Q: What does a binder need to grip an exposed strand that mixes positively charged side chains with a tyrosine and a leucine? The target is a surface antigen domain-containing protein from Burkholderiales, and the binder is a nanobody.

Target: MKRFLTIMVLLGGVATSVQAQSNLRFLQNTPISKFKGADTELLTKALNQALDTGEDGTPVTWKNNDTGSSGSITPSKDPEGRSNCRKALVKNRHQKLYNATEAVFCKANDKWKLVSN

Starting nanobody: QVQLVESGGGLVQAGGSLRLACIASGRTSEVQAFAWFRQAPGKEREFVAAIIWDDDSTYYGESVKGRFTISRDNAKNTVYLQMNRLKPEDTAVYFCAATQSANFYYDDPNSYQFWGQGTQVTVSS

Predicted structure:
Amino acid sequence: MKRFLTIMVLLGGVATSVQAQSNLRFLQNTPISKFKGADTELLTKALNQALDTGEDGTPVTWKNNDTGSSGSITPSKDPEGRSNCRKALVKNRHQKLYNATEAVFCKANDKWKLVSN
Amino acid sequence: QVQLVESGGGLVQAGGSLRLACIASGRTSEVQAFAWFRQAPGKEREFVAAIIWDDDSTYYGESVKGRFTISRDNAKNTVYLQMNRLKPEDTAVYFCAATQSANFYYDDPNSYQFWGQGTQVTVSS
């Protein structure tokens, strides 16, 4: 876990989802591992929208018909009750492959950073 | 620990319709997808249709697209397969399947851990 978070922390809010995803070994053989740059941009936009302004329990969705990729992010309360953190249920599809993962994000310097999953 | 029971199979003439039902019980809240597969004698198990549990996305095998519809009733923990314009080539044992895996291919039998016993569908010409 720390090795995945270290890459995101070292890149400090300038990190793109592409760099963070390439070092998240627990996502191997998942839809995210097959996303192209446009997919990753859509995912990142939806994730930020869900965490910034999304209602608890309401999914924010995205879709790229060119690649057969899509997903949703459903925010909810941080299980530890931290006021700067939210949990996200992240569902992704690439063609016939589906994955669902819960992760916790905390906001630092106006950027959401993965804390645990 | 999901139990699946299919019903609704039978004999039907070509061009007819059948509706299969799959009643799920046990730890159904952890199910990520349900699917129908079929197996004709001497053939490999073939993907028919899948439904992703929480967003109702549906997917179909090419041989049934436009003729079959997968749907669900969450209040009854039941998944349906409506089969219209049936052909003799649709004759098979139809299996309901479910997966609790966080990561799966919806059309791959190996992605599914729980299976019903199957129901026979026979389409006469």

A: Such a site offers backbone hydrogen bonds, charge pairing and nonpolar surface, but every polar contact has to compete with water. All structures and outcomes here are computational predictions of the interface, not measurements. Numbering runs sequentially along each chain, without an antibody scheme.

Q: What happens with Y59L in CDR2 plus Y105D and D107G in CDR3?

A: The combination is predicted to be harmful. The binder loses Tyr59's hydrogen bond and packing with target Tyr98, along with Tyr105's packing and Asp107's salt bridge with target Lys96. No single mutation can take the blame. The starting design remains the reference, the best so far, on which each new design is built.

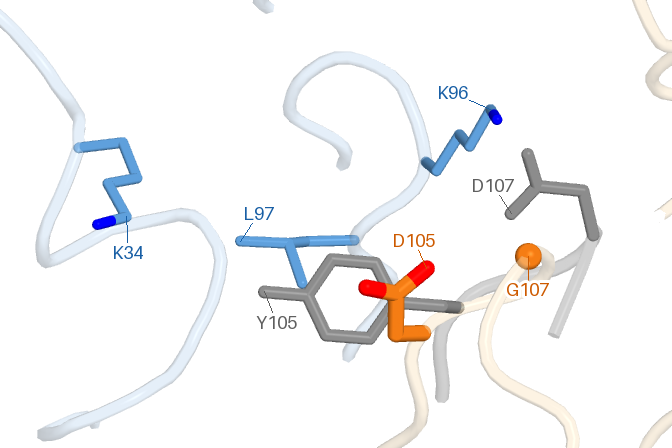
Y105D and D107G beside target Lys34, Lys96 and Leu97, with old side chains gray, new ones orange and target residues blue. In every panel, a dashed line is a polar contact in that particular model; a bond that most other predictions lack is treated as absent in the text.

Q: And D55E, in CDR2?

A: It is predicted to be helpful and enters the reference. Neither side chain holds a steady contact here, so the benefit may be indirect: binder Trp53 gains packing against target Lys91 and Tyr98, while binder Asp54 gives up its salt bridge to that lysine.

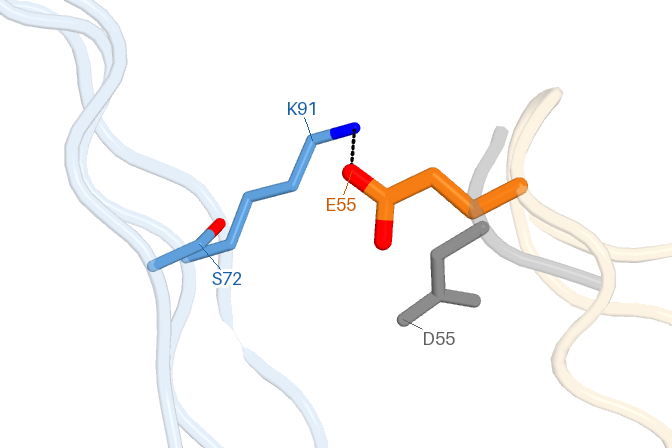
D55E with target Ser72 and Lys91.

Q: What about I52D in the same loop?

A: That is predicted to be very harmful. Ile52 rests against target Tyr98, whereas the aspartate pairs with target Arg93, and binder Tyr59 also lets go of Tyr98. New salt bridges apparently cannot replace nonpolar cover for that ring.

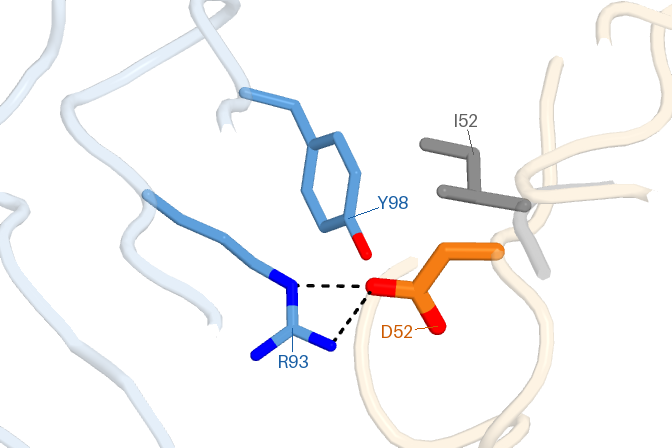
I52D with target Arg93 and Tyr98.

Q: How does F104L, in CDR3, fare?

A: A strongly harmful effect is predicted. Phe104 lies against target Tyr98, and their backbones share a hydrogen bond. With leucine, no reliable binding arrangement emerges, so there are no new contacts to interpret.

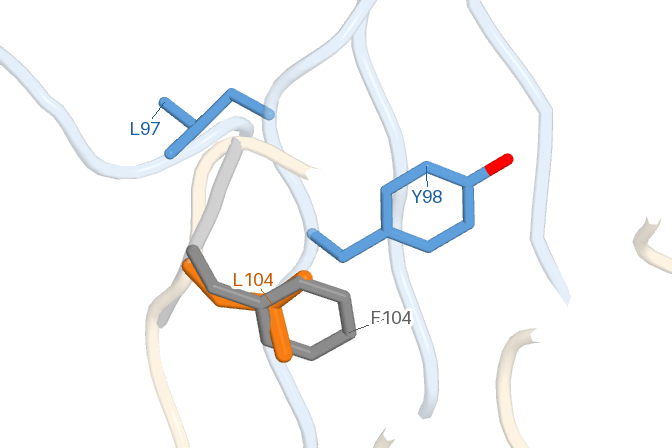
F104L with target Leu97 and Tyr98.

Q: What if F104L comes with I52V and Y59L?

A: Together they are predicted to be harmful, though less so than F104L alone. All three smaller side chains still touch target Tyr98, and Leu104 keeps the backbone bond, so leucine can fit there. The missing Tyr59 hydrogen bond and reduced bulk may explain the cost.

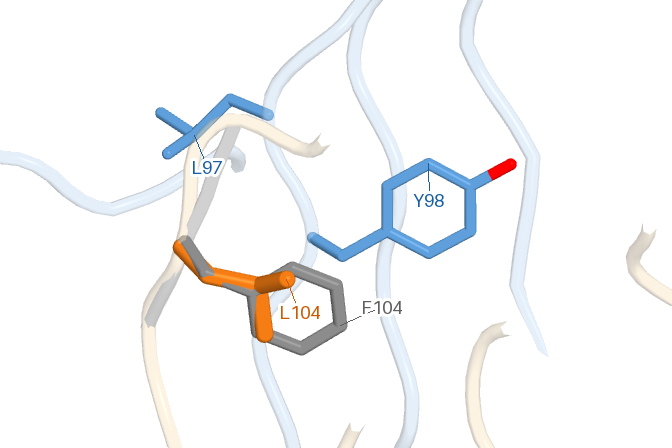
F104L in the triple mutant, with target Leu97 and Tyr98.

Q: And W53M with F104W?

A: This pair is predicted to be harmful. Trp53 spreads across target Lys91, Tyr98, Asn99 and Ala100, while methionine only grazes Lys91. Trp104 keeps phenylalanine's contacts and adds target Asn99, which suggests, without proving, that the loss lies at position 53.

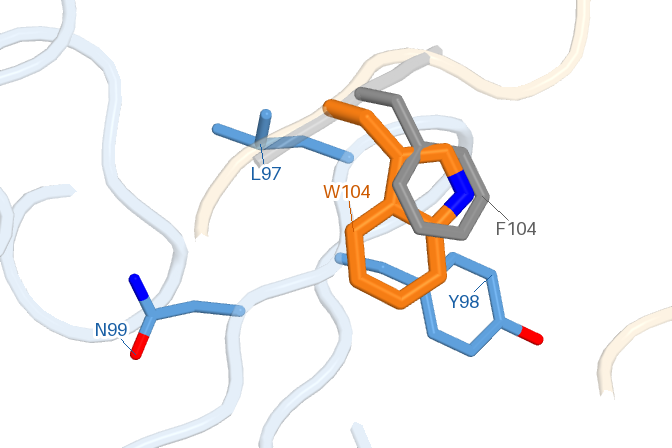
F104W with target Leu97, Tyr98 and Asn99.

Q: What does D107I do?

A: It is predicted to be severely harmful. Asp107 forms a salt bridge with target Lys96, which an uncharged isoleucine cannot do. That is a plausible cause, but the new complex is too uncertain to read.

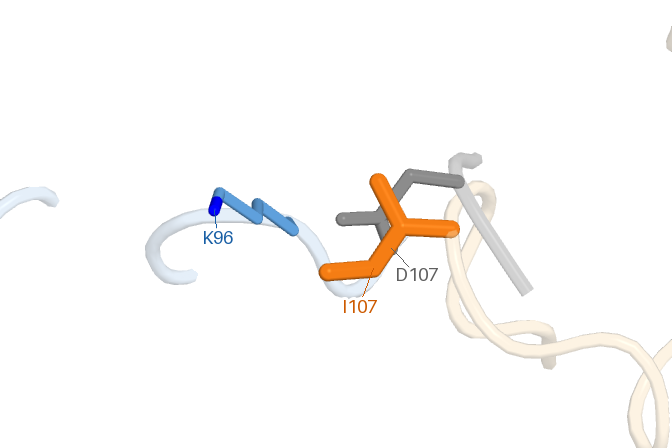
D107I with target Lys96.

Q: How about Y59Q with A102S, one in each loop?

A: The pair is predicted to be helpful, and both carry forward. Gln59 keeps a hydrogen bond to target Tyr98 without tyrosine's packing. Ser102 retains the backbone pairing with target Ala100 and gains a bond from its backbone to target Asn99, against which binder Asn103 now settles. A closer fit along the strand may be responsible, though neither mutation is isolated.

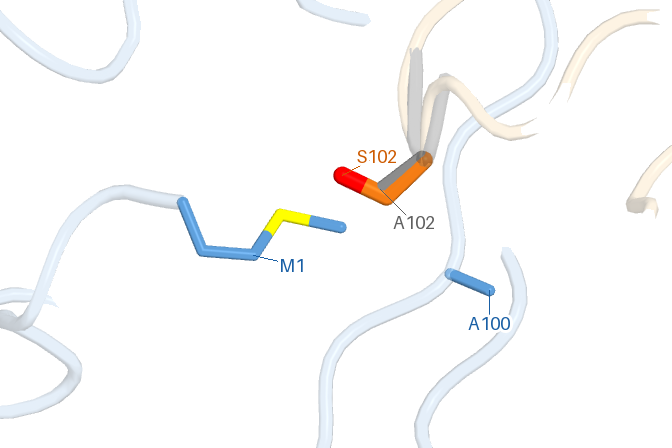
A102S with target Met1 and Ala100.

Q: What about D107G by itself?

A: The prediction is that it is very harmful. Glycine loses both the packing and the salt bridge with target Lys96. Since bulky isoleucine and tiny glycine both fare badly, the negative charge probably matters.

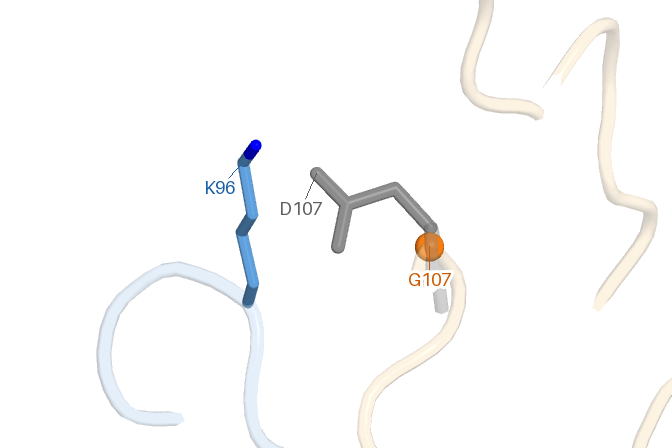
D107G with target Lys96.

Q: And Q113D, toward the end of CDR3?

A: It is predicted to be harmless, leaving things about level. Neither residue has a lasting contact with the target, and the reference keeps glutamine.

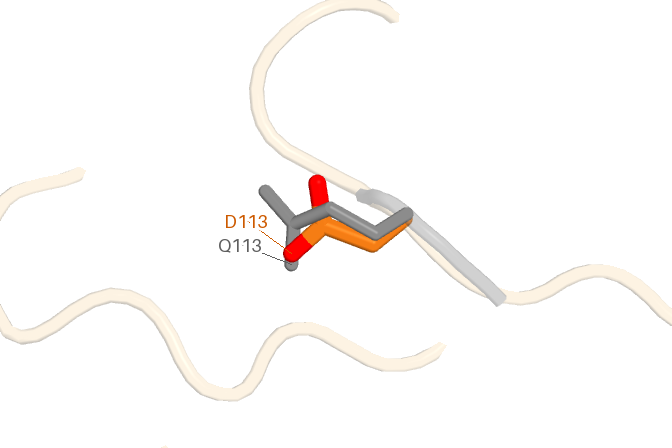
Q113D, with no target residue close enough to draw.

Q: What comes of S57M in CDR2?

A: This too is predicted to be harmless, with no real gain, and is not kept. Serine only brushes target Tyr98, and the longer methionine does no more.

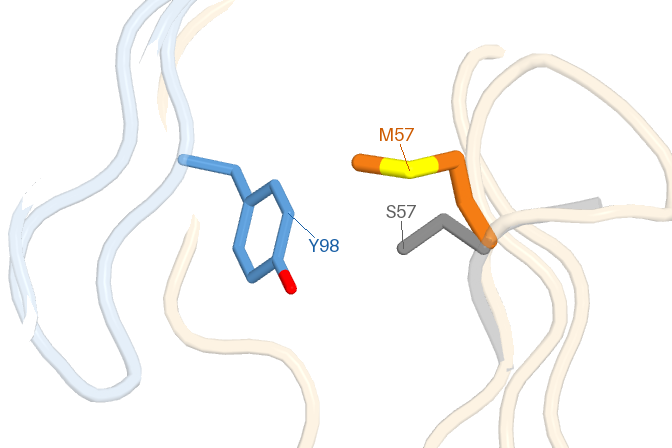
S57M with target Tyr98.

Q: Suppose I52H, W53H and Q59E come together?

A: That design is predicted to be highly harmful. His52 still meets target Tyr98, but His53 loses tryptophan's broad contact, and Glu59 trades the Tyr98 hydrogen bond for a salbridge to target Arg93. As with I52D, pairing with that arginine seems poor compensation, although the three effects cannot be separated.

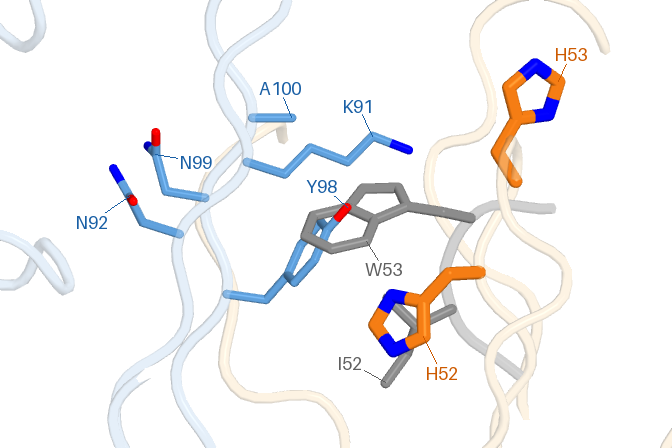
W53H and I52H with target Lys91, Asn92, Tyr98, Asn99 and Ala100.

Q: What about E55Q, S57L and Y106I?

A: They are predicted to be harmless overall, and the reference stands. Gln55 drops a salt bridge that Glu55 makes with target Lys91 in the current reference, while Leu57, like serine, hardly reaches target Tyr98. In CDR3, Ile106 preserves tyrosine's backbone bond to target Lys96 and its packing with Lys96 and Tyr98, so a ring seems dispensable there.

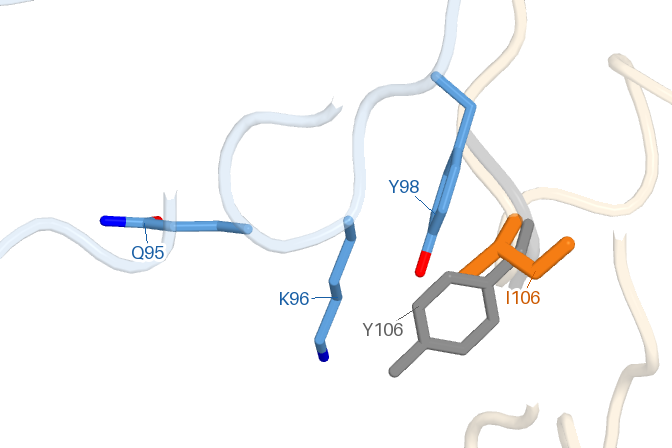
Y106I with target Gln95, Lys96 and Tyr98.

Q: And Y106A, S111N and Q113D, all in CDR3?

A: This set is predicted to be helpful and becomes the reference. Ala106 stops packing against target Lys96 but keeps their backbone bond and its contact with target Tyr98. Binder Gln59 now lies against both residues and hydrogen-bonds to the backbone of target Gln95, perhaps using the space tyrosine vacates. Positions 111 and 113 make no steady contact before or after, but could contribute indirectly.

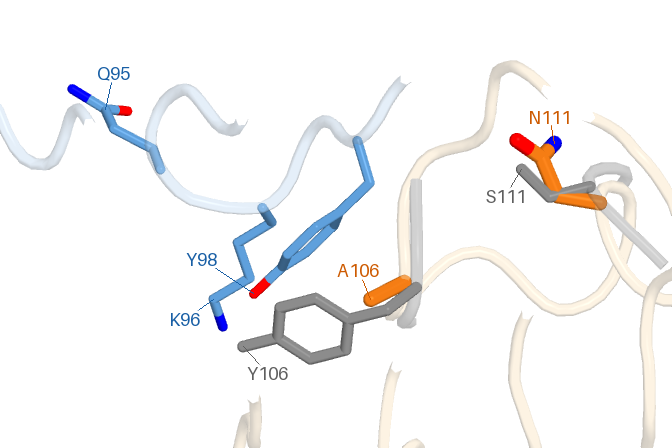
Y106A and S111N with target Gln95, Lys96 and Tyr98.

Q: What does A106M do from there?

A: It is predicted to be harmful. Methionine keeps alanine's contacts and reaches target Arg93, but CDR2 rearranges its contacts: it gains hydrogen bonds while Trp53 loses its packing with target Lys91, Tyr98 and Asn99. That loss is a likelier cause than size alone, since the larger Tyr106 coexists with Trp53's packing.

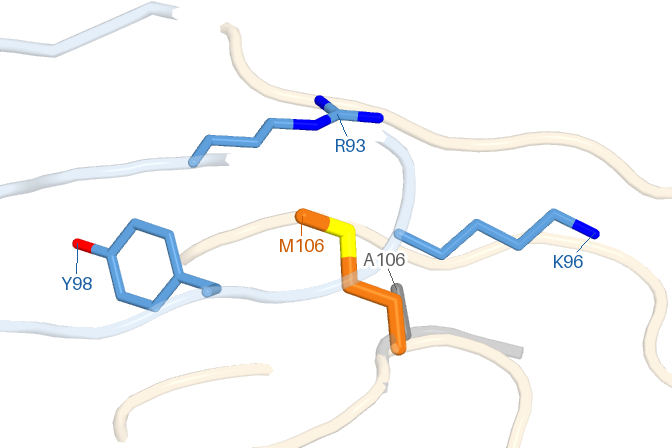
A106M with target Arg93, Lys96 and Tyr98.

Q: And T58L in CDR2 with S102E?

A: The pair is predicted to be harmless, making little difference, and is not adopted. Position 58 only skims target Tyr98 either way. Glu102 keeps serine's backbone bonds and adds a salt bridge to target Arg3, with no net benefit to the design.

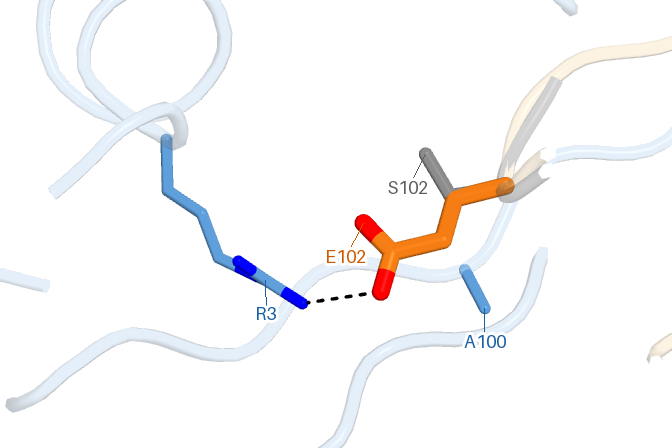
S102E with target Arg3 and Ala100.

Q: Which design comes out best overall?

A: The one carrying D55E, Y59Q, A102S, Y106A, S111N and Q113D. It is predicted to be far better than the start, with a confidently modelled interface.

Its sequence: QVQLVESGGGLVQAGGSLRLACIASGRTSEVQAFAWFRQAPGKEREFVAAIIWDEDSTQYGESVKGRFTISRDNAKNTVYLQMNRLKPEDTAVYFCAATQSSNFYADDPNNYDFWGQGTQVTVSS

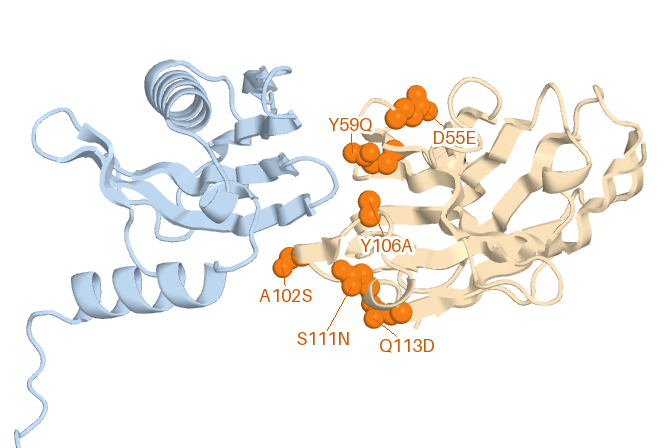
The whole final complex, with the target pale blue, the binder pale orange and side chains that differ from the start as orange spheres.

Q: So what does this target want from a binder?

A: The predictions favor a CDR3 that pairs backbone to backbone with the target, with binder positions 102, 104 and 106 meeting target Ala100, Tyr98 and Lys96. Between them, binder Asn103 bonds to target Asn29 and Asn99, and binder Tyr105 covers target Lys96 and Leu97. Phenylalanine is favored at 104, and a negatively charged aspartate at 107, facing target Lys96.

Around target Tyr98, they favor nonpolar Ile52, the broad ring of Trp53 and a hydrogen-bonding residue at 59, with Gln59 beside a small Ala106 in the best combination. Glutamate is preferred to aspartate at binder position 55, possibly for indirect reasons. They argue against removing Asp107's charge, shrinking Trp53 or Phe104, and giving up contacts around target Tyr98 in exchange for new ones with target Arg93.